How can a nanobody grip a surface that mixes oily tryptophan and leucine side chains with charged aspartates and arginines? Covering the former sheds water favorably, while burying the latter is costly without polar partners. This is the problem posed by a site on a BON domain-containing protein from Actinomycetes.

Target sequence: MGDLDRYQIRLQGRLDESWSDWFEGFTVTNENGGTTTLTGPVIDQSALHGLLRRVGDLGVTLISVNVLERPTTASPSAPTAPTARSTQP

Starting nanobody: QLQLVESGGGLVQPGGSLRLSCEASGFIFSLHNMYWYRQAPGKQRELVAFILNDGTIRYADSVKGRFTISRDNAKNTVYLQMNSLRPEDTAIYYCVTGLTDDGYLKKYWGKGTPVTVSS

Computed backbone of the complex, before any changes:
């Protein structure tokens, strides 16, 4: 529950609120620079892949996928999804 | 000037078939995903099937094996072949696409074509 890794998914363009049901459990933030950030917990890699599939099904361009560091754990000691660009398809 | 015009709806007996068409204009059809939604009386709109610009196809579980979506980019048209129709398929069927307008990806809806499955 509170132990789930949180992900930040950045998309090209902004999403109208009519698509919000596609990203249940995620905060959708339309950024001033014309991008969209999805932020939320992901229970496992299968759930991550499902989220990324939904992004593709909308026809939006994926910019990046990042795991967010928890505020109290500054040390990246275990293999996690790489930050930014290294996870781009 | 975006237009989505559905046709092919009508009254059909259970077990029958209908083929819906949606002719699109006002955007580059081949670059956009196309979706079919339906709304039964008194219910919310629900996704039925979609076809992406790369040819990927997905269906709602309630219609798998009975409905087939396809597109013809040369005719700017998406189709929904509906076989083995049931009374619960009775709805207004809408053609939908996503298009960026005013900086946002928005859903655009056709007027709908009514389908009634009744004995």
């Amino acid at each position: 529950m509170g132990d789930l890794d949180r992900y930040q998914i950045r998309l090209q363009g902004r999403l109208d609120e009519s698509w919000s049901d596609w990203f249940e459990g995620f905060t959708v933030t339309n950024e001033n620079g014309g991008t969209t950030t999805l932020t939320g917990p992901v229970i496992d890699q299968s759930a991550l892949h499902g989220l990324l599939r939904r992004v593709g099904d909308l026809g939006v361009t994926l910019i990046s996928v990042n795991v967010l560091e928890r505020p109290t754990t500054a040390s990246p000691s275990a293999p996690t999804a790489p930050t930014a660009r290294s996870t781009q398809p | 000037q975006l237009q989505l015009v559905e046709s092919g709806g009508g009254l059909v007996q259970p077990g029958g078939s209908l083929r819906l068409s949606c002719e699109a204009s006002g955007f580059i059809f081949s670059l956009h995903n196309m979706y079919w939604y339906r709304q039964a009386p008194g219910k919310q709109r629900e996704l039925v099937a979609f076809i992406l610009n790369d040819g990927t196809i997905r269906y709602a579980d309630s219609v798998k094996g009975r409905f087939t979506i396809s597109r013809d980019n040369a005719k700017n048209t998406v189709y929904l072949q509906m076989n083995s129709l049931r009374p619960e398929d009775t709805a207004i069927y809408y053609c939908v696409t996503g298009l960026t307008d005013d900086g946002y990806l928005k859903k655009y809806w056709g007027k709908g074509t009514p389908v009634t499955v009744s004995s």

All structures and binding outcomes here are computed; none is measured. Residues are numbered sequentially along each chain, not by an antibody scheme. Every edit is made in the binder, on the best design so far, called the template.

Y104 in CDR3 lies against target R14, D16 and N30. What does Y104F do?

Prediction: Binding is essentially unchanged, and the template stays. Phenylalanine keeps the contacts with target R14 and N30 but loses D16, suggesting that the hydroxyl adds little.

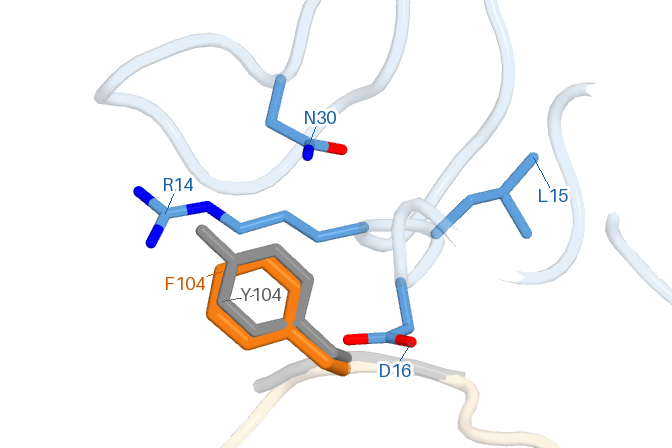
Y104F beside target R14, L15, D16 and N30, with the old side chain gray, the new one orange and target residues blue. Only one of the repeated predictions is pictured each time, with dashes for its possible hydrogen bonds; the text counts only contacts that most of the models share.

N33 in CDR1 hydrogen-bonds to the backbone of target D57, and G98 in CDR3 grazes target W19. What follows from N33P with G98R?

Prediction: The pair is expected to weaken binding. No reliable pose emerges. Proline's rigidity or arginine's bulk could be responsible.

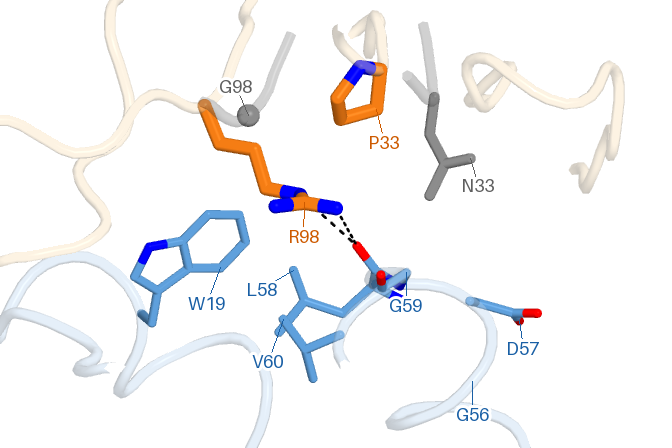
N33P and G98R near target W19, D57 and L58.

Y35 in CDR1 rests on target W19 and W22 and hydrogen-bonds to the D57 backbone. How does Y35D fare?

Prediction: The computed effect is negative. The binder's placement becomes uncertain, plausibly because a short carboxylate cannot cover the tryptophans or donate that bond.

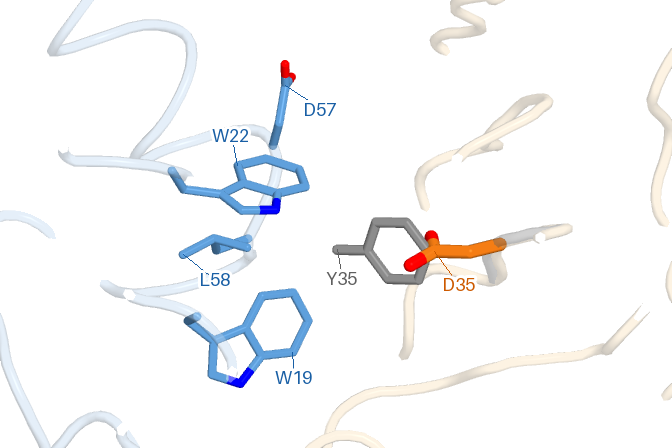
Y35D laid onto the template's pose, with target W19, W22, D57 and L58.

L52 in CDR2 touches target D57. Does L52H matter?

Prediction: Modelled binding stays about level, so leucine remains. Histidine also touches target D57. Binder Y37 gains a hydrogen bond to target W22 while binder Y35 loses its own to the D57 backbone, perhaps an even trade.

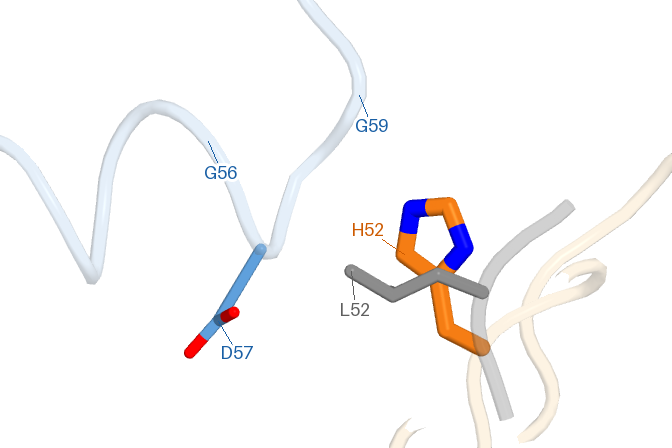
L52H beside target G56, D57 and G59.

Y35N puts a neutral amide where the ring meets target W19, W22 and D57. What happens?

Prediction: This variant is expected to weaken binding greatly. It has no dependable pose. Since aspartate and asparagine both do poorly, the missing ring and reach are likelier causes than charge alone.

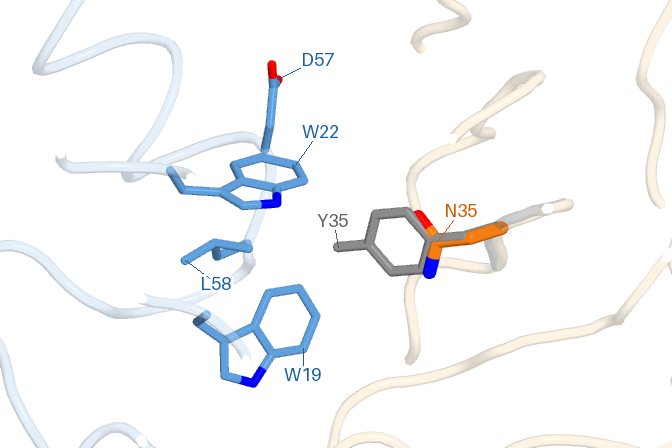
Y35N laid onto the template's pose, with target W19, W22, D57 and L58.

Y104 touches target R14, D16 and N30, while neighboring L105 pairs backbones with target R14 and D16 and contacts L15 and W19. What do Y104W and L105Y do together?

Prediction: The modelled effect is strongly positive, and this variant becomes the template. W104 adds contact with target L15. Y105 keeps the backbone pairing, reaches target V60 and hydrogen-bonds to the L58 backbone. Binder Y37 gains a bond to target W22, while binder N33 loses its bond. Larger aromatics probably fill the surface better, though neither edit can be credited alone.

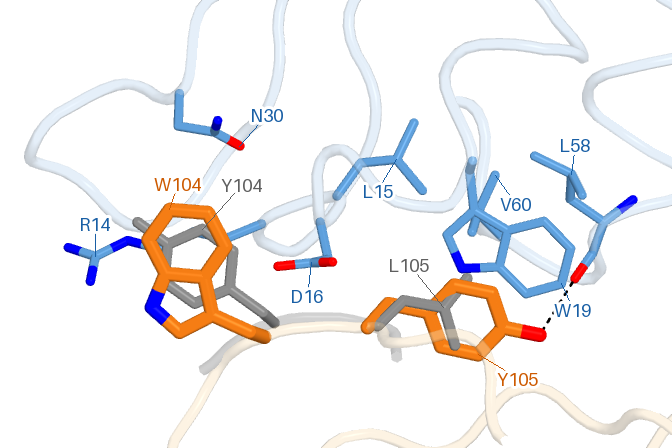
Y104W and L105Y among target R14, L15, D16, W19, L58 and V60.

In CDR3, G98 and G103 only brush target W19 and R14, respectively. What comes of G98E with G103L?

Prediction: Computed binding weakens sharply. No trustworthy pose results. Side chains at either position might disturb the loop's shape.

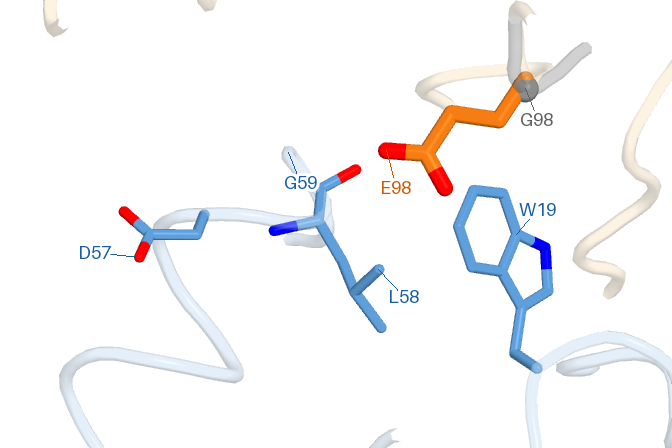
G98E laid onto the template's pose, near target W19, D57, L58 and G59.

What about G103E alone, at the glycine that skims target R14?

Prediction: The expected effect is strongly negative. Again the pose is unresolved, so this edit is disruptive by itself, perhaps through charge or lost backbone freedom.

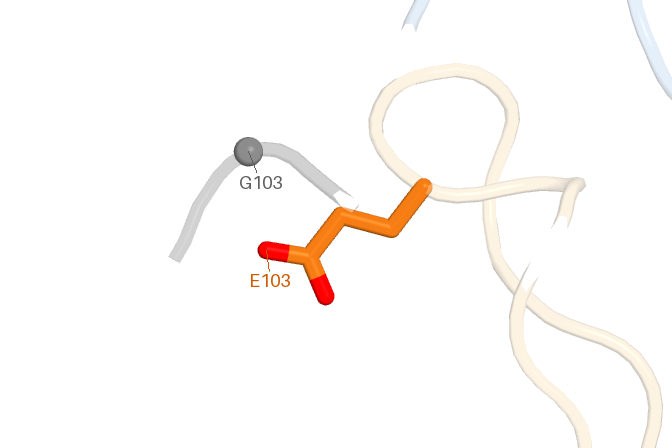
G103E laid onto the template's pose, with no target residue near enough to draw.

G103S places a small, neutral side chain at that same light contact with target R14. How does it fare?

Prediction: It too is modelled to weaken binding greatly. With even serine leaving no reliable pose, the loop probably needs a backbone conformation that glycine adopts most easily.

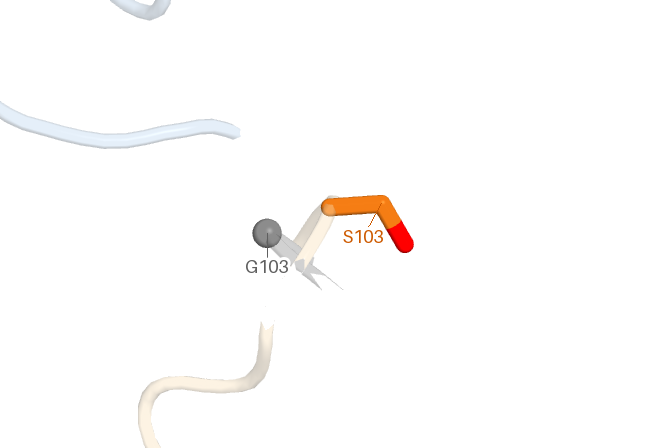
G103S laid onto the template's pose, with no target residue near enough to draw.

Binder R58 in CDR2 forms a salt bridge with target D57 but sits against the like-charged target R53. What does R58Y do?

Prediction: Modelled binding is much weaker. Tyrosine finds no lasting contact, and binder Y37 loses a hydrogen bond to target D21. The salt bridge apparently outweighs any repulsion.

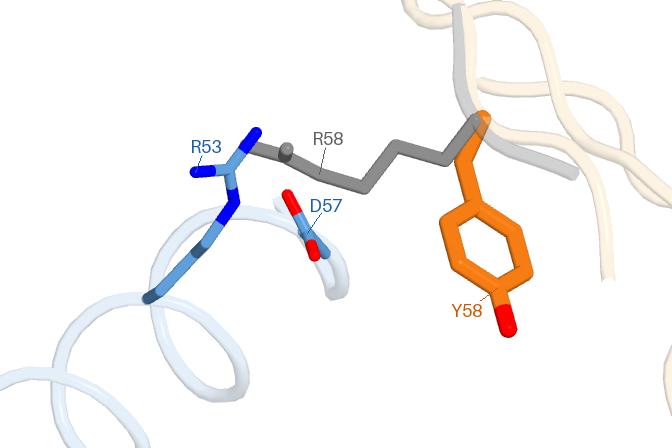
R58Y beside target R53 and D57.

K107 in CDR3 lies on target S18 and W19, hydrogen-bonds with S18 and forms a salt bridge with D21. What is the effect of K107R?

Prediction: The edit is expected to weaken binding. Arginine keeps those contacts, but binder Y35 loses target W19, and binder Y37 loses its bonds to target D21 and W22. The broader charged group may unsettle its neighbors.

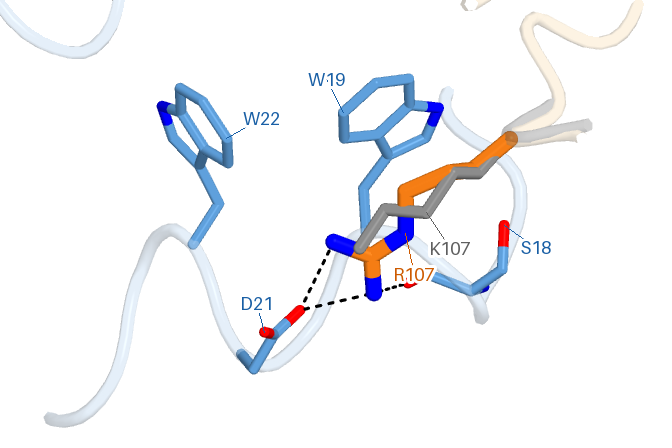
K107R beside target S18, W19, D21 and W22.

N33 now only skirts target D57, L58 and G59. What does N33S change?

Prediction: The computed effect is negative. Serine grazes just target G59. Binder Y35 gains a bond to the target L58 backbone, and binder Y37 loses its bond to target D21. These contacts do not clearly explain the result.

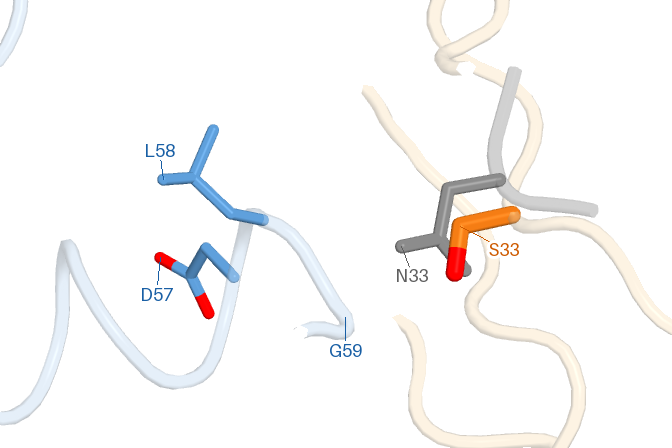
N33S near target D57, L58 and G59.

K107V puts a short, branched side chain where lysine meets target S18, W19 and D21. What results?

Prediction: Expected binding falls steeply. Valine still touches target S18 and W19 but loses the salt bridge and the bond to the S18 backbone. Binder Y35, Y37 and F50 lose target W19, D21 and W22, respectively, although Y37 settles against W22. Branching near the backbone may disturb this aromatic packing.

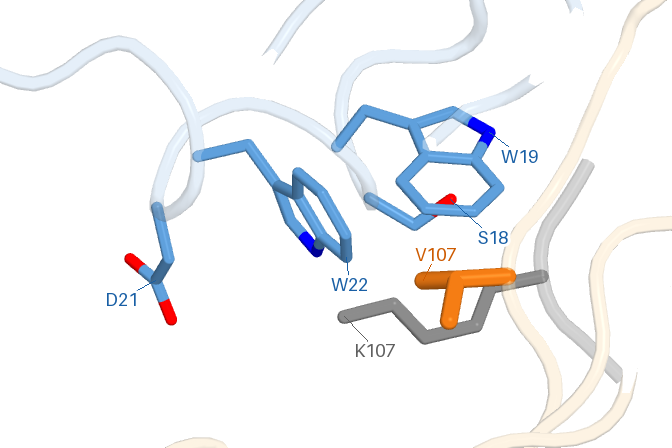
K107V beside target S18, W19, D21 and W22.

K107A leaves a methyl group in place of the lysine touching target S18, W19 and D21. What results here?

Prediction: The edit is modelled to strengthen binding and joins the template. Alanine keeps its backbone bond to target S18 and contact with S18 and W19. The salt bridge goes, as do binder Y35's contact with target W19 and binder Y37's bond to target D21. Those losses alone therefore cannot explain valine's result, and a small side chain probably just fits better.

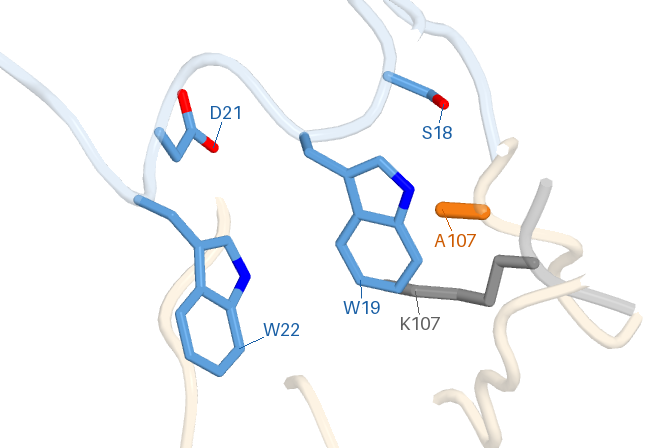
K107A beside target S18, W19, D21 and W22.

T100 in CDR3 has no persistent contact with the target. What does T100Y do?

Prediction: The computed effect is positive, and the edit is carried forward. Tyrosine lies against target Q12 and hydrogen-bonds to the Q12 and T61 backbones. Binder G103 now pairs backbones with target R14, and binder Y35 presses on target D57 and L58. The wider footprint seems to outweigh contacts lost by binder W104, K106 and A107.

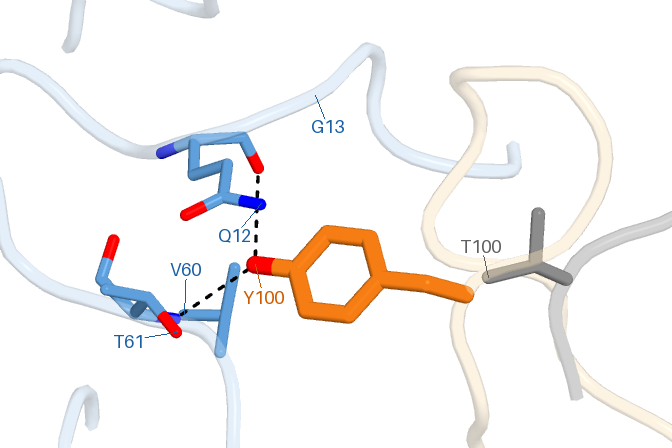
T100Y among target Q12, G13, V60 and T61.

F50 in CDR2 covers target W22 and D57, while A107 touches target W19 and bonds through its backbone to D16. How does F50N with A107I fare?

Prediction: The pair is expected to weaken binding greatly. The pose shifts, N50 makes no stable contact, I107 keeps only target W19, and binder Y35 leaves target W22 and L58. New contacts from binder L47 and Y105 apparently fail to compensate. The lost ring, branching at 107, or both could be the cause.

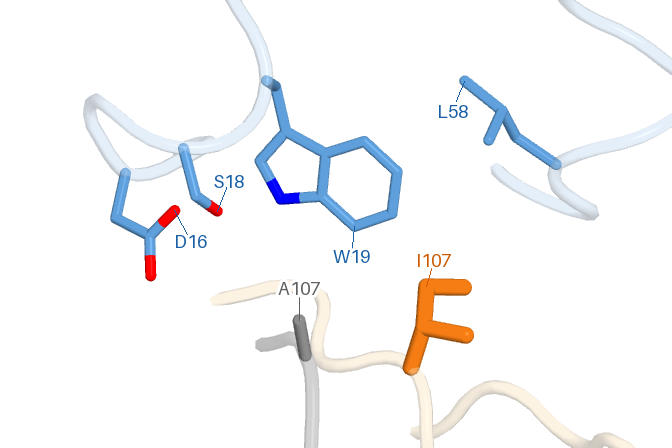
A107I near target D16, S18, W19 and L58.

Y35 now contacts target W22, D57 and L58, and A107 meets target D16 and W19. What do Y35V and A107V do?

Prediction: The modelled effect is strongly negative. No credible pose is found. Both edits echo earlier setbacks at these positions, but their shares cannot be separated.

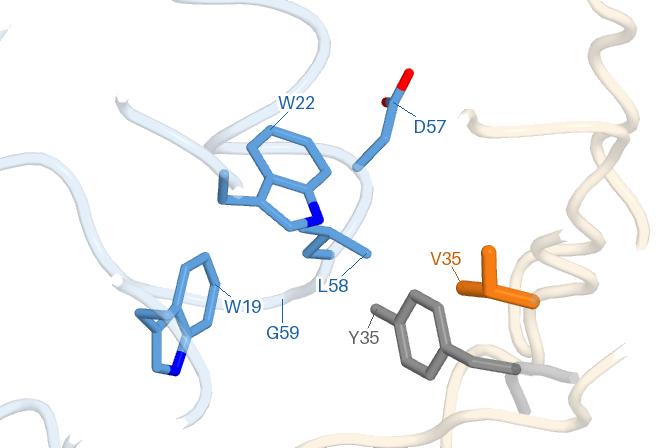
Y35V near target W19, W22, D57 and L58.

The best design carries T100Y, Y104W, L105Y and K107A. It is predicted to bind far better than the start, with a confidently modelled interface.

Its sequence: QLQLVESGGGLVQPGGSLRLSCEASGFIFSLHNMYWYRQAPGKQRELVAFILNDGTIRYADSVKGRFTISRDNAKNTVYLQMNSLRPEDTAIYYCVTGLYDDGWYKAYWGKGTPVTVSS

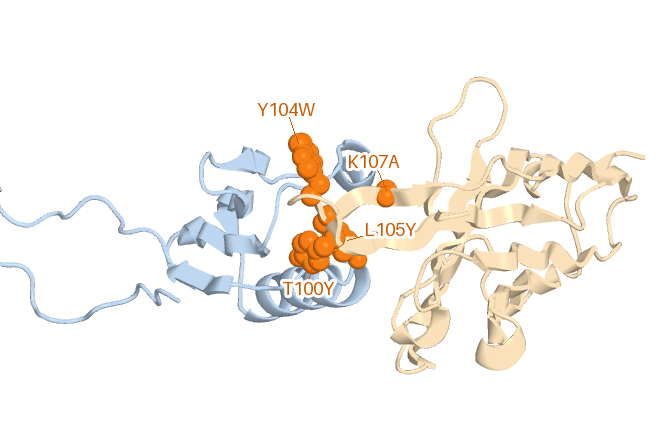
The final complex, with the target pale blue, the binder pale orange and side chains that differ from the start as orange spheres.

Against this target, the predictions favor a CDR3 that pairs its backbone with target R14 and D16 and presents large aromatics. Binder W104 and Y105 together cover the patch around target L15, W19 and V60, while binder Y100 reaches the backbone of target Q12 and T61. They also favor binder Y35, and probably F50, against target W22 and D57, with binder R58 supplying a salt bridge to D57.

Elsewhere in the binder, the predictions favor glycine at 103, alanine at 107 and asparagine at 33, while 52 accepts leucine or histidine. They argue against short replacements for Y35, giving up the arginine at 58, adding a side chain at 103, and placing arginine or a branched side chain such as valine at 107.